A tryptophan marks this site, just ahead of the first cysteine in the active-site motif of our target, a thioredoxin from Burkholderiales. Facing it is an 88-residue minibinder. Every structure and binding outcome here comes from a prediction model, and none has been measured.

Here is the target: MGSLSEVGHAAWRGAAEILQQRLGCGGPGEPALLACFCAAWCYVCADWRPVFETQASAHPELRFVWVDIEDEADWCDALDIENFPTLLLMREGAVVHAGPVLARAATLEALLARVG

And here is the starting binder: GRYRFELENPDEELSDEELEEIILEVIEILDERSPFNSRRYRRNEDDDELIYYFNVDFERGIVQIAEYRRRRGRLRLRQYYRLNYYEQ

Predicted complex (target, then binder):
Amino acid sequence: MGSLSEVGHAAWRGAAEILQQRLGCGGPGEPALLACFCAAWCYVCADWRPVFETQASAHPELRFVWVDIEDEADWCDALDIENFPTLLLMREGAVVHAGPVLARAATLEALLARVG
Amino acid sequence: GRYRFELENPDEELSDEELEEIILEVIEILDERSPFNSRRYRRNEDDDELIYYFNVDFERGIVQIAEYRRRRGRLRLRQYYRLNYYEQ
């Protein structure tokens, strides 16, 4: 599980539910949801995006989603995101990970290997 | 300070108290070289309307500063700067 306070956990669950309802993923019997939160101006995000998309191609059984915090400000503000990139992983209706990650391919690969 | 900052476009001007003394010297270079390259900052705890995000690209030698205004839970980009930086 990601390291979150109870207040932060509720906000991340809410975000996951928004994406689940919008996209049909992350819930029981649905493809797992992996969302990345980033900003368009940010170089670490720009450098990260191809890495994220490469993994999306390698894992067609998952739903990879890129979320721009400005485009989705209505609900992203409650997440109190401090760093980019930040990932949300939801599987079978449970938030498995929510929090920042280092923008390296190995970090993403390790996360995915641990949860299938 | 320990760093010199220069706008990539020198014709553009820093605003608002020269961007807060290049925002507290890029928050003491990301709190003494945090493993993360980006960071959120609020200048004033009582002012929820103005939020800064930074990204330091150590390989490019560039600091990006994005100033957002929050209204009713919605962030909108107000200003964006890209600065070259040099350690002195």
């Amino acid at each position: 599980m990601g390291s979150l306070s109870e207040v932060g956990h509720a906000a991340w669950r809410g975000a996951a539910e928004i994406l689940q309802q919008r996209l049909g993923c992350g819930g029981p019997g649905e493809p797992a949801l992996l969302a990345c939160f980033c900003a368009a101006w940010c170089y670490v995000c720009a450098d990260w995006r191809p890495v994220f998309e490469t993994q999306a191609s390698a894992h067609p059984e998952l739903r990879f989603v890129w979320v721009d915090i400005e485009d989705e400000a209505d609900w992203c503000d409650a997440l109190d995101i401090e760093n980019f990139p930040t990932l949300l992983l939801m599987r079978e209706g449970a938030v498995v990970h929510a929090g920042p990650v280092l923008a390296r391919a190995a970090t993403l690969e390790a996360l995915l290997a641990r949860v299938g | 300070g320990r760093y010199r900052f220069e706008l990539e476009n020198p014709d553009e001007e820093l605003s608002d108290e020269e961007l807060e003394e290049i925002i507290l010297e890029v928050i003491e270079i990301l709190d003494e070289r945090s493993p993360f390259n980006s960071r959120r900052y609020r200048r004033n705890e009582d002012d929820d309307e103005l939020i800064y995000y930074f990204n330091v690209d150590f390989e490019r030698g560039i600091v990006q500063i994005a100033e957002y205004r929050r209204r009713r839970g919605r962030l909108r980009l107000r200003q964006y700067y890209r600065l070259n930086y040099y350690e002195q």

The binder lays a sheet across that tryptophan, Trp41, and the target's nearby Tyr43 and Phe84. Alongside them the target presents an acidic flank: Glu70, Asp74, Asp77, Asp80 and Glu82. Each candidate is an edited copy of the current lead, which at the outset is the starting binder.

We begin with Y53A, and predicted affinity is lower. In the binder's third strand, tyrosine rests against the target's Trp41, Ile69 and Phe84 and hydrogen-bonds to the backbone of Ile81. Alanine reaches only Trp41, suggesting that this position needs length. We keep the tyrosine.

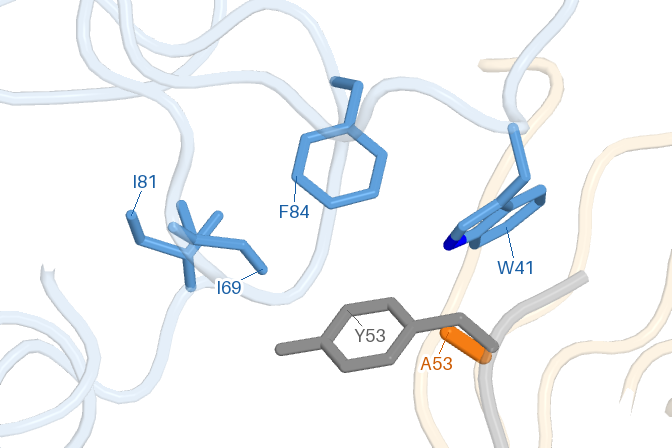
Y53A is shown with the old side chain gray, the new one orange, and target residues Trp41, Ile69, Ile81 and Phe84 blue. These views use one predicted model apiece and draw its polar contacts as dashes; a bond that most other predictions lack is treated as absent in the text.

R82Y, in the fifth strand, underperforms in silico. Arginine both leans on the target's Tyr43 and hydrogen-bonds to it, whereas tyrosine only leans. The binder's Asp57 also loses touch with that ring. Those losses may explain the drop, and arginine stays.

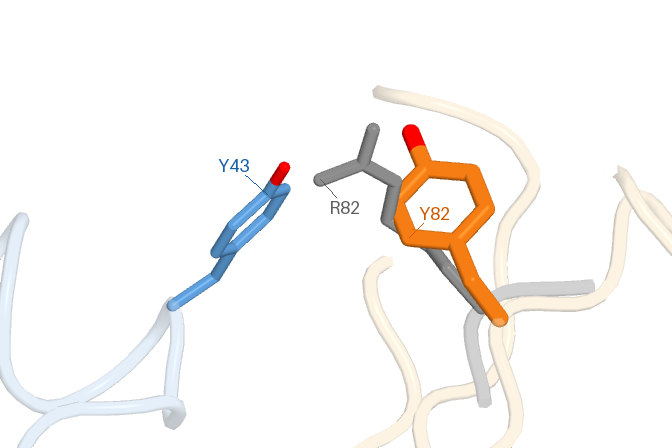
R82Y is shown beside the target's Tyr43.

With R39M, in the second strand, computed binding is about the same. Both side chains merely graze the target's Glu82 and Asn83, so removing the charge probably costs little. The current lead stands.

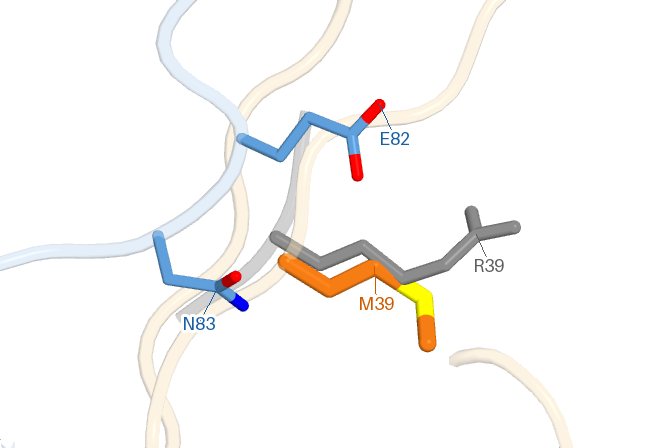
R39M appears near the target's Glu82 and Asn83.

Next is Y53R, which comes out ahead in the prediction. Arginine keeps tyrosine's contacts with the target's Trp41, Ile69 and Phe84, and the hydrogen bond to the Ile81 backbone. Elsewhere, binder Leu75 replaces Arg70 in packing against target Asp77. Plausibly, arginine's long stem substitutes for the ring while its charge suits the acidic surroundings. This candidate becomes the current lead.

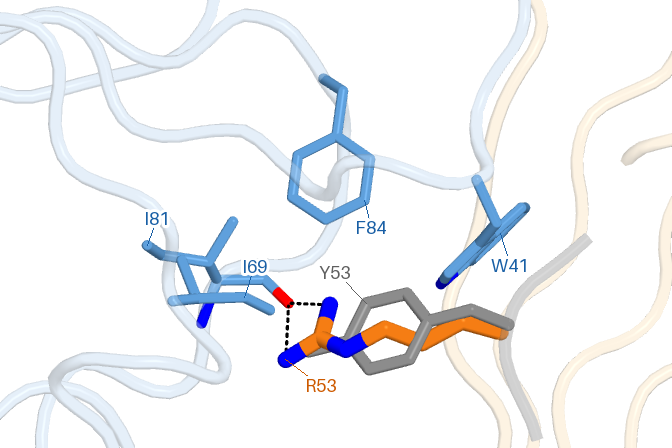
Y53R sits among the target's Trp41, Ile69, Ile81 and Phe84.

Combine R53E, I62K and R70A, and computed binding goes down sharply. The model cannot place this binder reliably, so we have no new contacts to read. The edits reverse the charge at 53, put a charge where isoleucine met target Tyr43, and remove the arginine paired with target Asp77. Any could contribute, and none is kept.

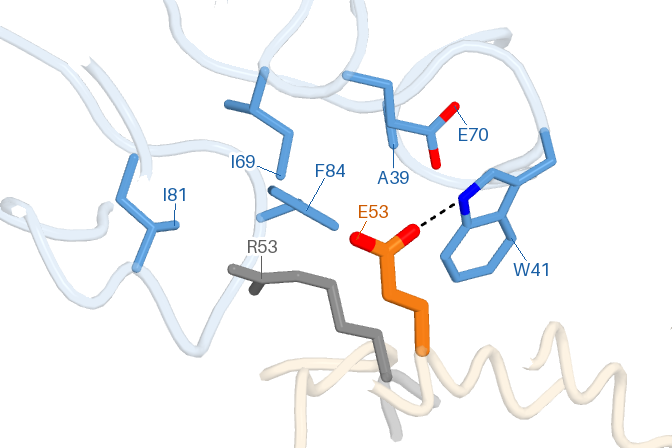
R53E is drawn with target residues including Trp41, Ile69, Glu70 and Phe84.

The candidate carrying F36T, R42S and Q64Y falls far behind in the prediction, and its placement is uncertain. In the current lead, loop residue Phe36 covers target Asn83, Pro100, Val101 and Leu102, Arg42 pairs with target Asp80, and Gln64 hydrogen-bonds to the target backbone at Trp41 and Tyr43. We cannot tell which change matters most, and all are dropped.

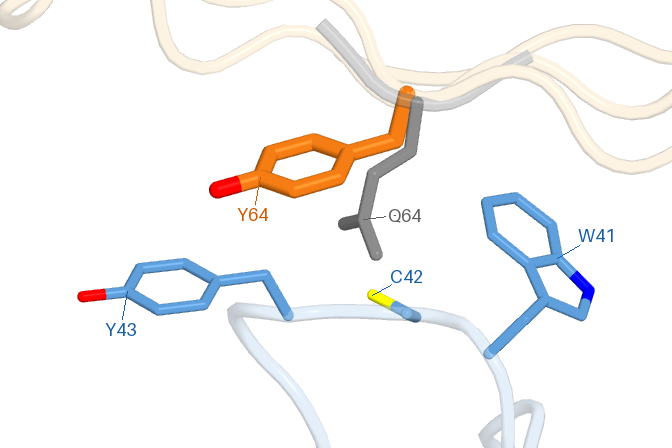
Q64Y appears beside the target's Trp41, Cys42 and Tyr43.

For S38T, in the second strand, predicted affinity is higher. Like serine, threonine hydrogen-bonds to the backbone of target Phe84, but its bond to target Asn83 now uses the side chain instead of the backbone. Some packing on the target's Phe84 and Val44 is lost. Threonine's preference for strands may help, and we carry it forward.

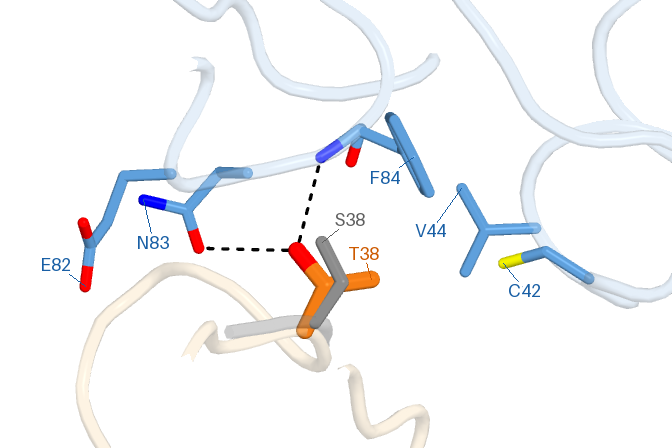
S38T is shown with target residues including Val44, Asn83 and Phe84.

Now take S34D, Q64N and L77R, which together underperform badly in silico. Position 34 stays off the interface, while Arg77 adds contact with target Trp41 and a salt bridge to Glu70. Asn64, a carbon shorter than glutamine, still touches Trp41 but loses its bonds to the target backbone, and binder Arg60 lets go of target Tyr43 and Asp47. The shortening is a plausible culprit, though it is not tested alone. The current lead remains.

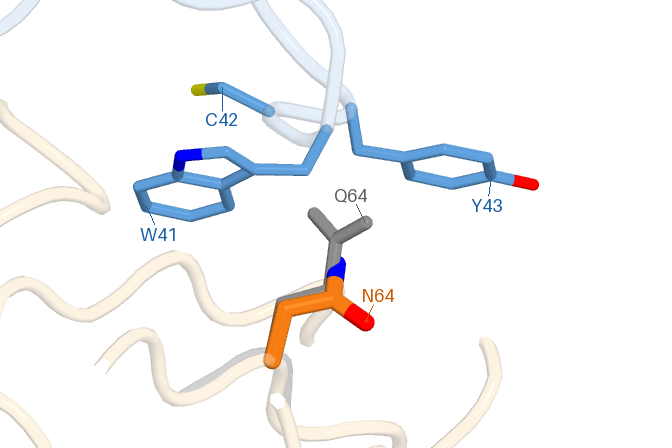
Q64N is drawn against the target's Trp41, Cys42 and Tyr43.

T38E gives a much lower predicted affinity. Glutamate keeps the bond to the backbone of target Phe84 but only rests against Asn83, and binder Arg40 loses its backbone pairing and salt bridge with target Glu82. An acid near this acidic stretch probably disturbs the strand, so threonine stays.

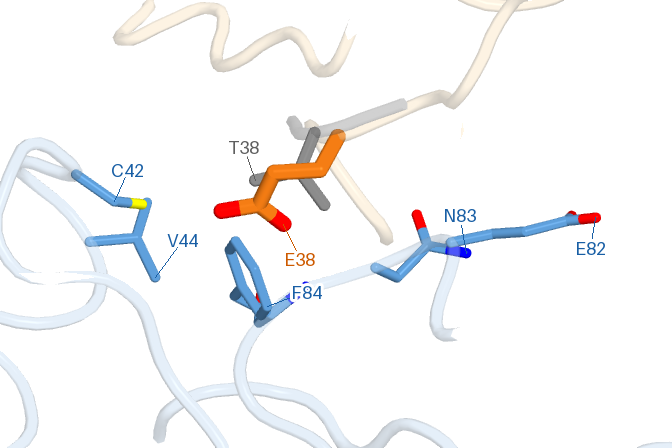
T38E appears with target residues including Glu82, Asn83 and Phe84.

With R53P, computed binding goes down steeply, and no dependable pose emerges. Proline cannot match arginine's reach toward the target's Ile69 and Ile81, and, lacking a backbone NH, it probably disrupts the sheet too. We retain arginine.

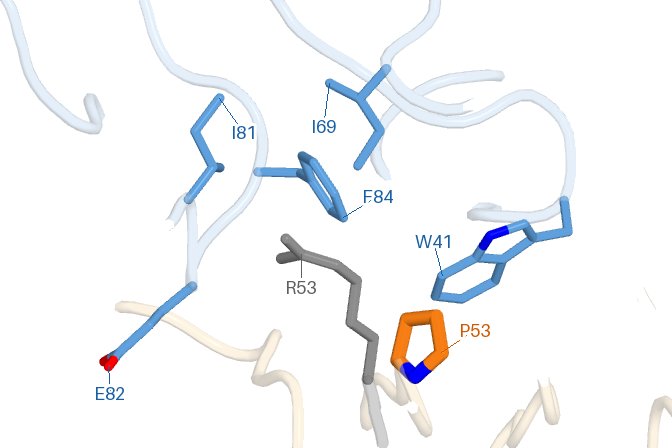
R53P is shown with target residues including Trp41, Ile69 and Ile81.

Y68F, in the fourth strand, comes out behind in the prediction. The ring still meets the target's Glu70, but the hydrogen bonds to Trp41 and Glu70 vanish with the hydroxyl. That small polar group seems to earn its place, and we keep it.

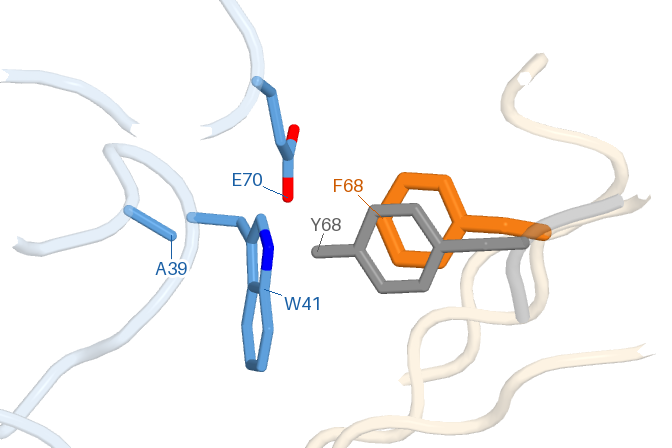
Y68F sits near the target's Ala39, Trp41 and Glu70.

R40V leaves predicted affinity roughly level. Valine still touches target Glu82, but gives up the backbone pairing there and the salt bridges to Asp80 and Glu82. The binder's neighboring Arg42 picks up both bridges, which may compensate. The edit is not adopted.

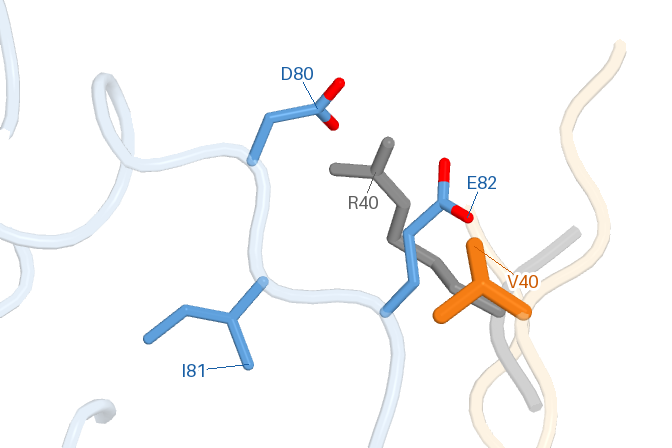
R40V is drawn beside the target's Asp80, Ile81 and Glu82.

Together, L50I, G61N and L77R outperform the current lead in silico. Positions 50 and 61 make no lasting target contact before or after. Where leucine simply touched target Glu70, Arg77 also forms a salt bridge with it and lies against Trp41. That is an attractive explanation, but the other edits might act through the fold, and L77R was also in a candidate that fell far behind. All three go forward.

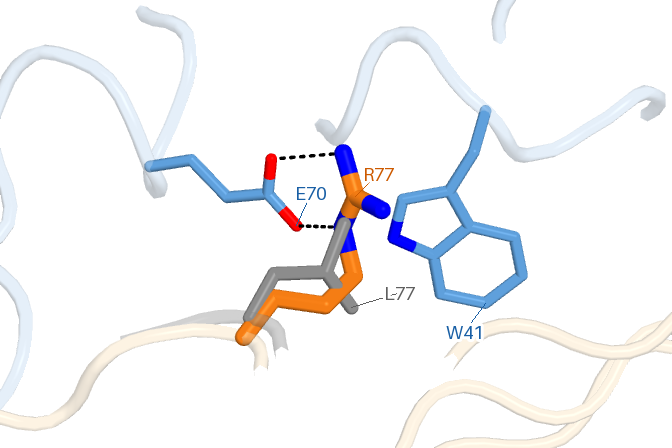
L77R appears with the target's Trp41 and Glu70.

After N9G, computed binding is essentially unchanged. Neither residue at this loop position engages the target steadily, and we stay with asparagine.

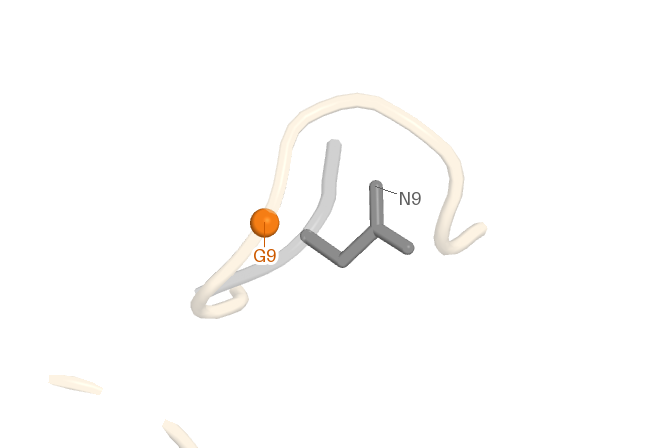
N9G is shown with no target residue close enough to draw.

The combination R40E, R53E and Q64E comes out far behind in the prediction, with no trustworthy placement. All three original residues hydrogen-bond to the target backbone, and all become acids facing an already acidic site. Repulsion is a reasonable guess, though we cannot divide the blame. We discard the set.

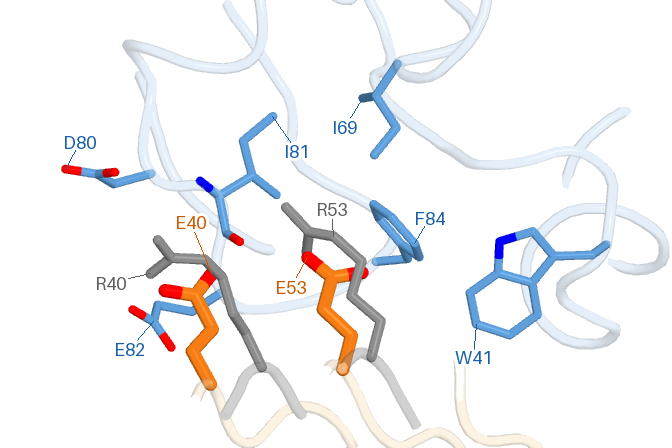
R53E and R40E are laid onto the earlier design's pose, near target residues including Trp41, Asp80, Glu82 and Phe84.

I62V, in the fourth strand, performs about equally in silico. Isoleucine rests on the target's Tyr43 and the smaller valine hardly reaches it, so this contact appears to matter little. The current lead is unchanged.

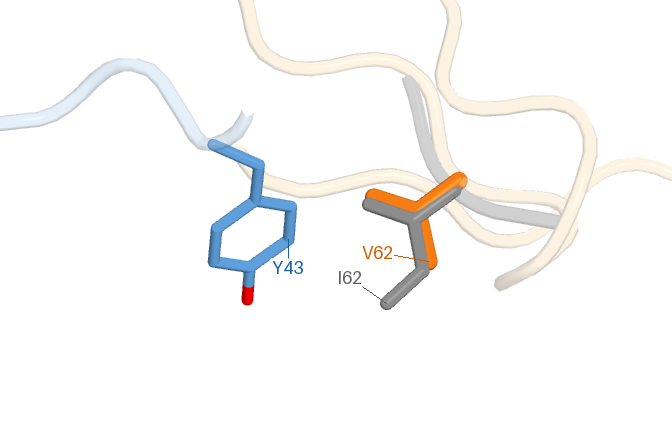
I62V is drawn next to the target's Tyr43.

With F36T, R40K and L75G, predicted affinity is lower. Thr36 keeps target Asn83 but leaves the hydrophobic Pro100, Val101 and Leu102. Lys40 preserves the salt bridges without the backbone pairing, and Gly75 loses leucine's hold on target Asp77. The cost could be shared among them, and none is retained.

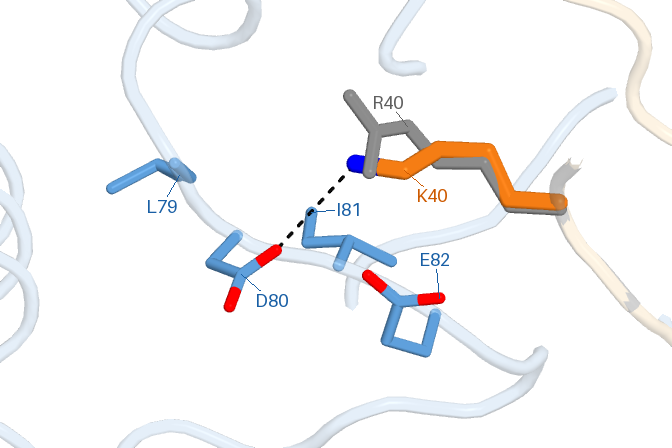
R40K appears alongside the target's Leu79, Asp80, Ile81 and Glu82.

The best design overall therefore carries S38T, L50I, Y53R, G61N and L77R. Its predicted affinity is far higher than the starting binder's, and its interface is modelled with confidence.

Here is its sequence: GRYRFELENPDEELSDEELEEIILEVIEILDERSPFNTRRYRRNEDDDEIIYRFNVDFERNIVQIAEYRRRRGRLRRRQYYRLNYYEQ

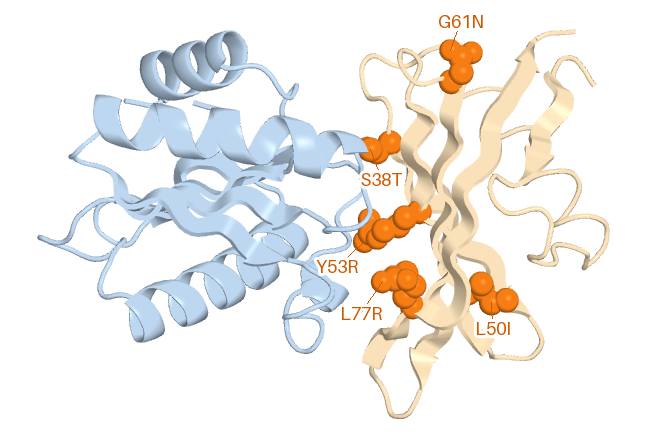
The whole final complex shows the target in pale blue and the binder in pale orange, with side chains changed from the start as orange spheres.

So what does this target want? The predictions favor a sheet that surrounds its Trp41 and brings positive charge to its acidic flank. On the binder, that means a long side chain at 53, with arginine the best of those tried, threonine at 38, and tyrosine's hydroxyl at 68. Arginine at 82 is preferred to tyrosine beside the target's Tyr43. With less certainty, because the evidence comes from combined edits, the predictions also favor glutamine at 64 to reach the target backbone, phenylalanine at 36 over the hydrophobic patch, and arginine at 77 against the target's Trp41 and Glu70.

Binder positions 9, 39, 40 and 62 each tolerate the single substitution tried. What the predictions discourage is alanine or proline at 53, glutamate at 38, and combinations that turn more acids toward this acidic surface.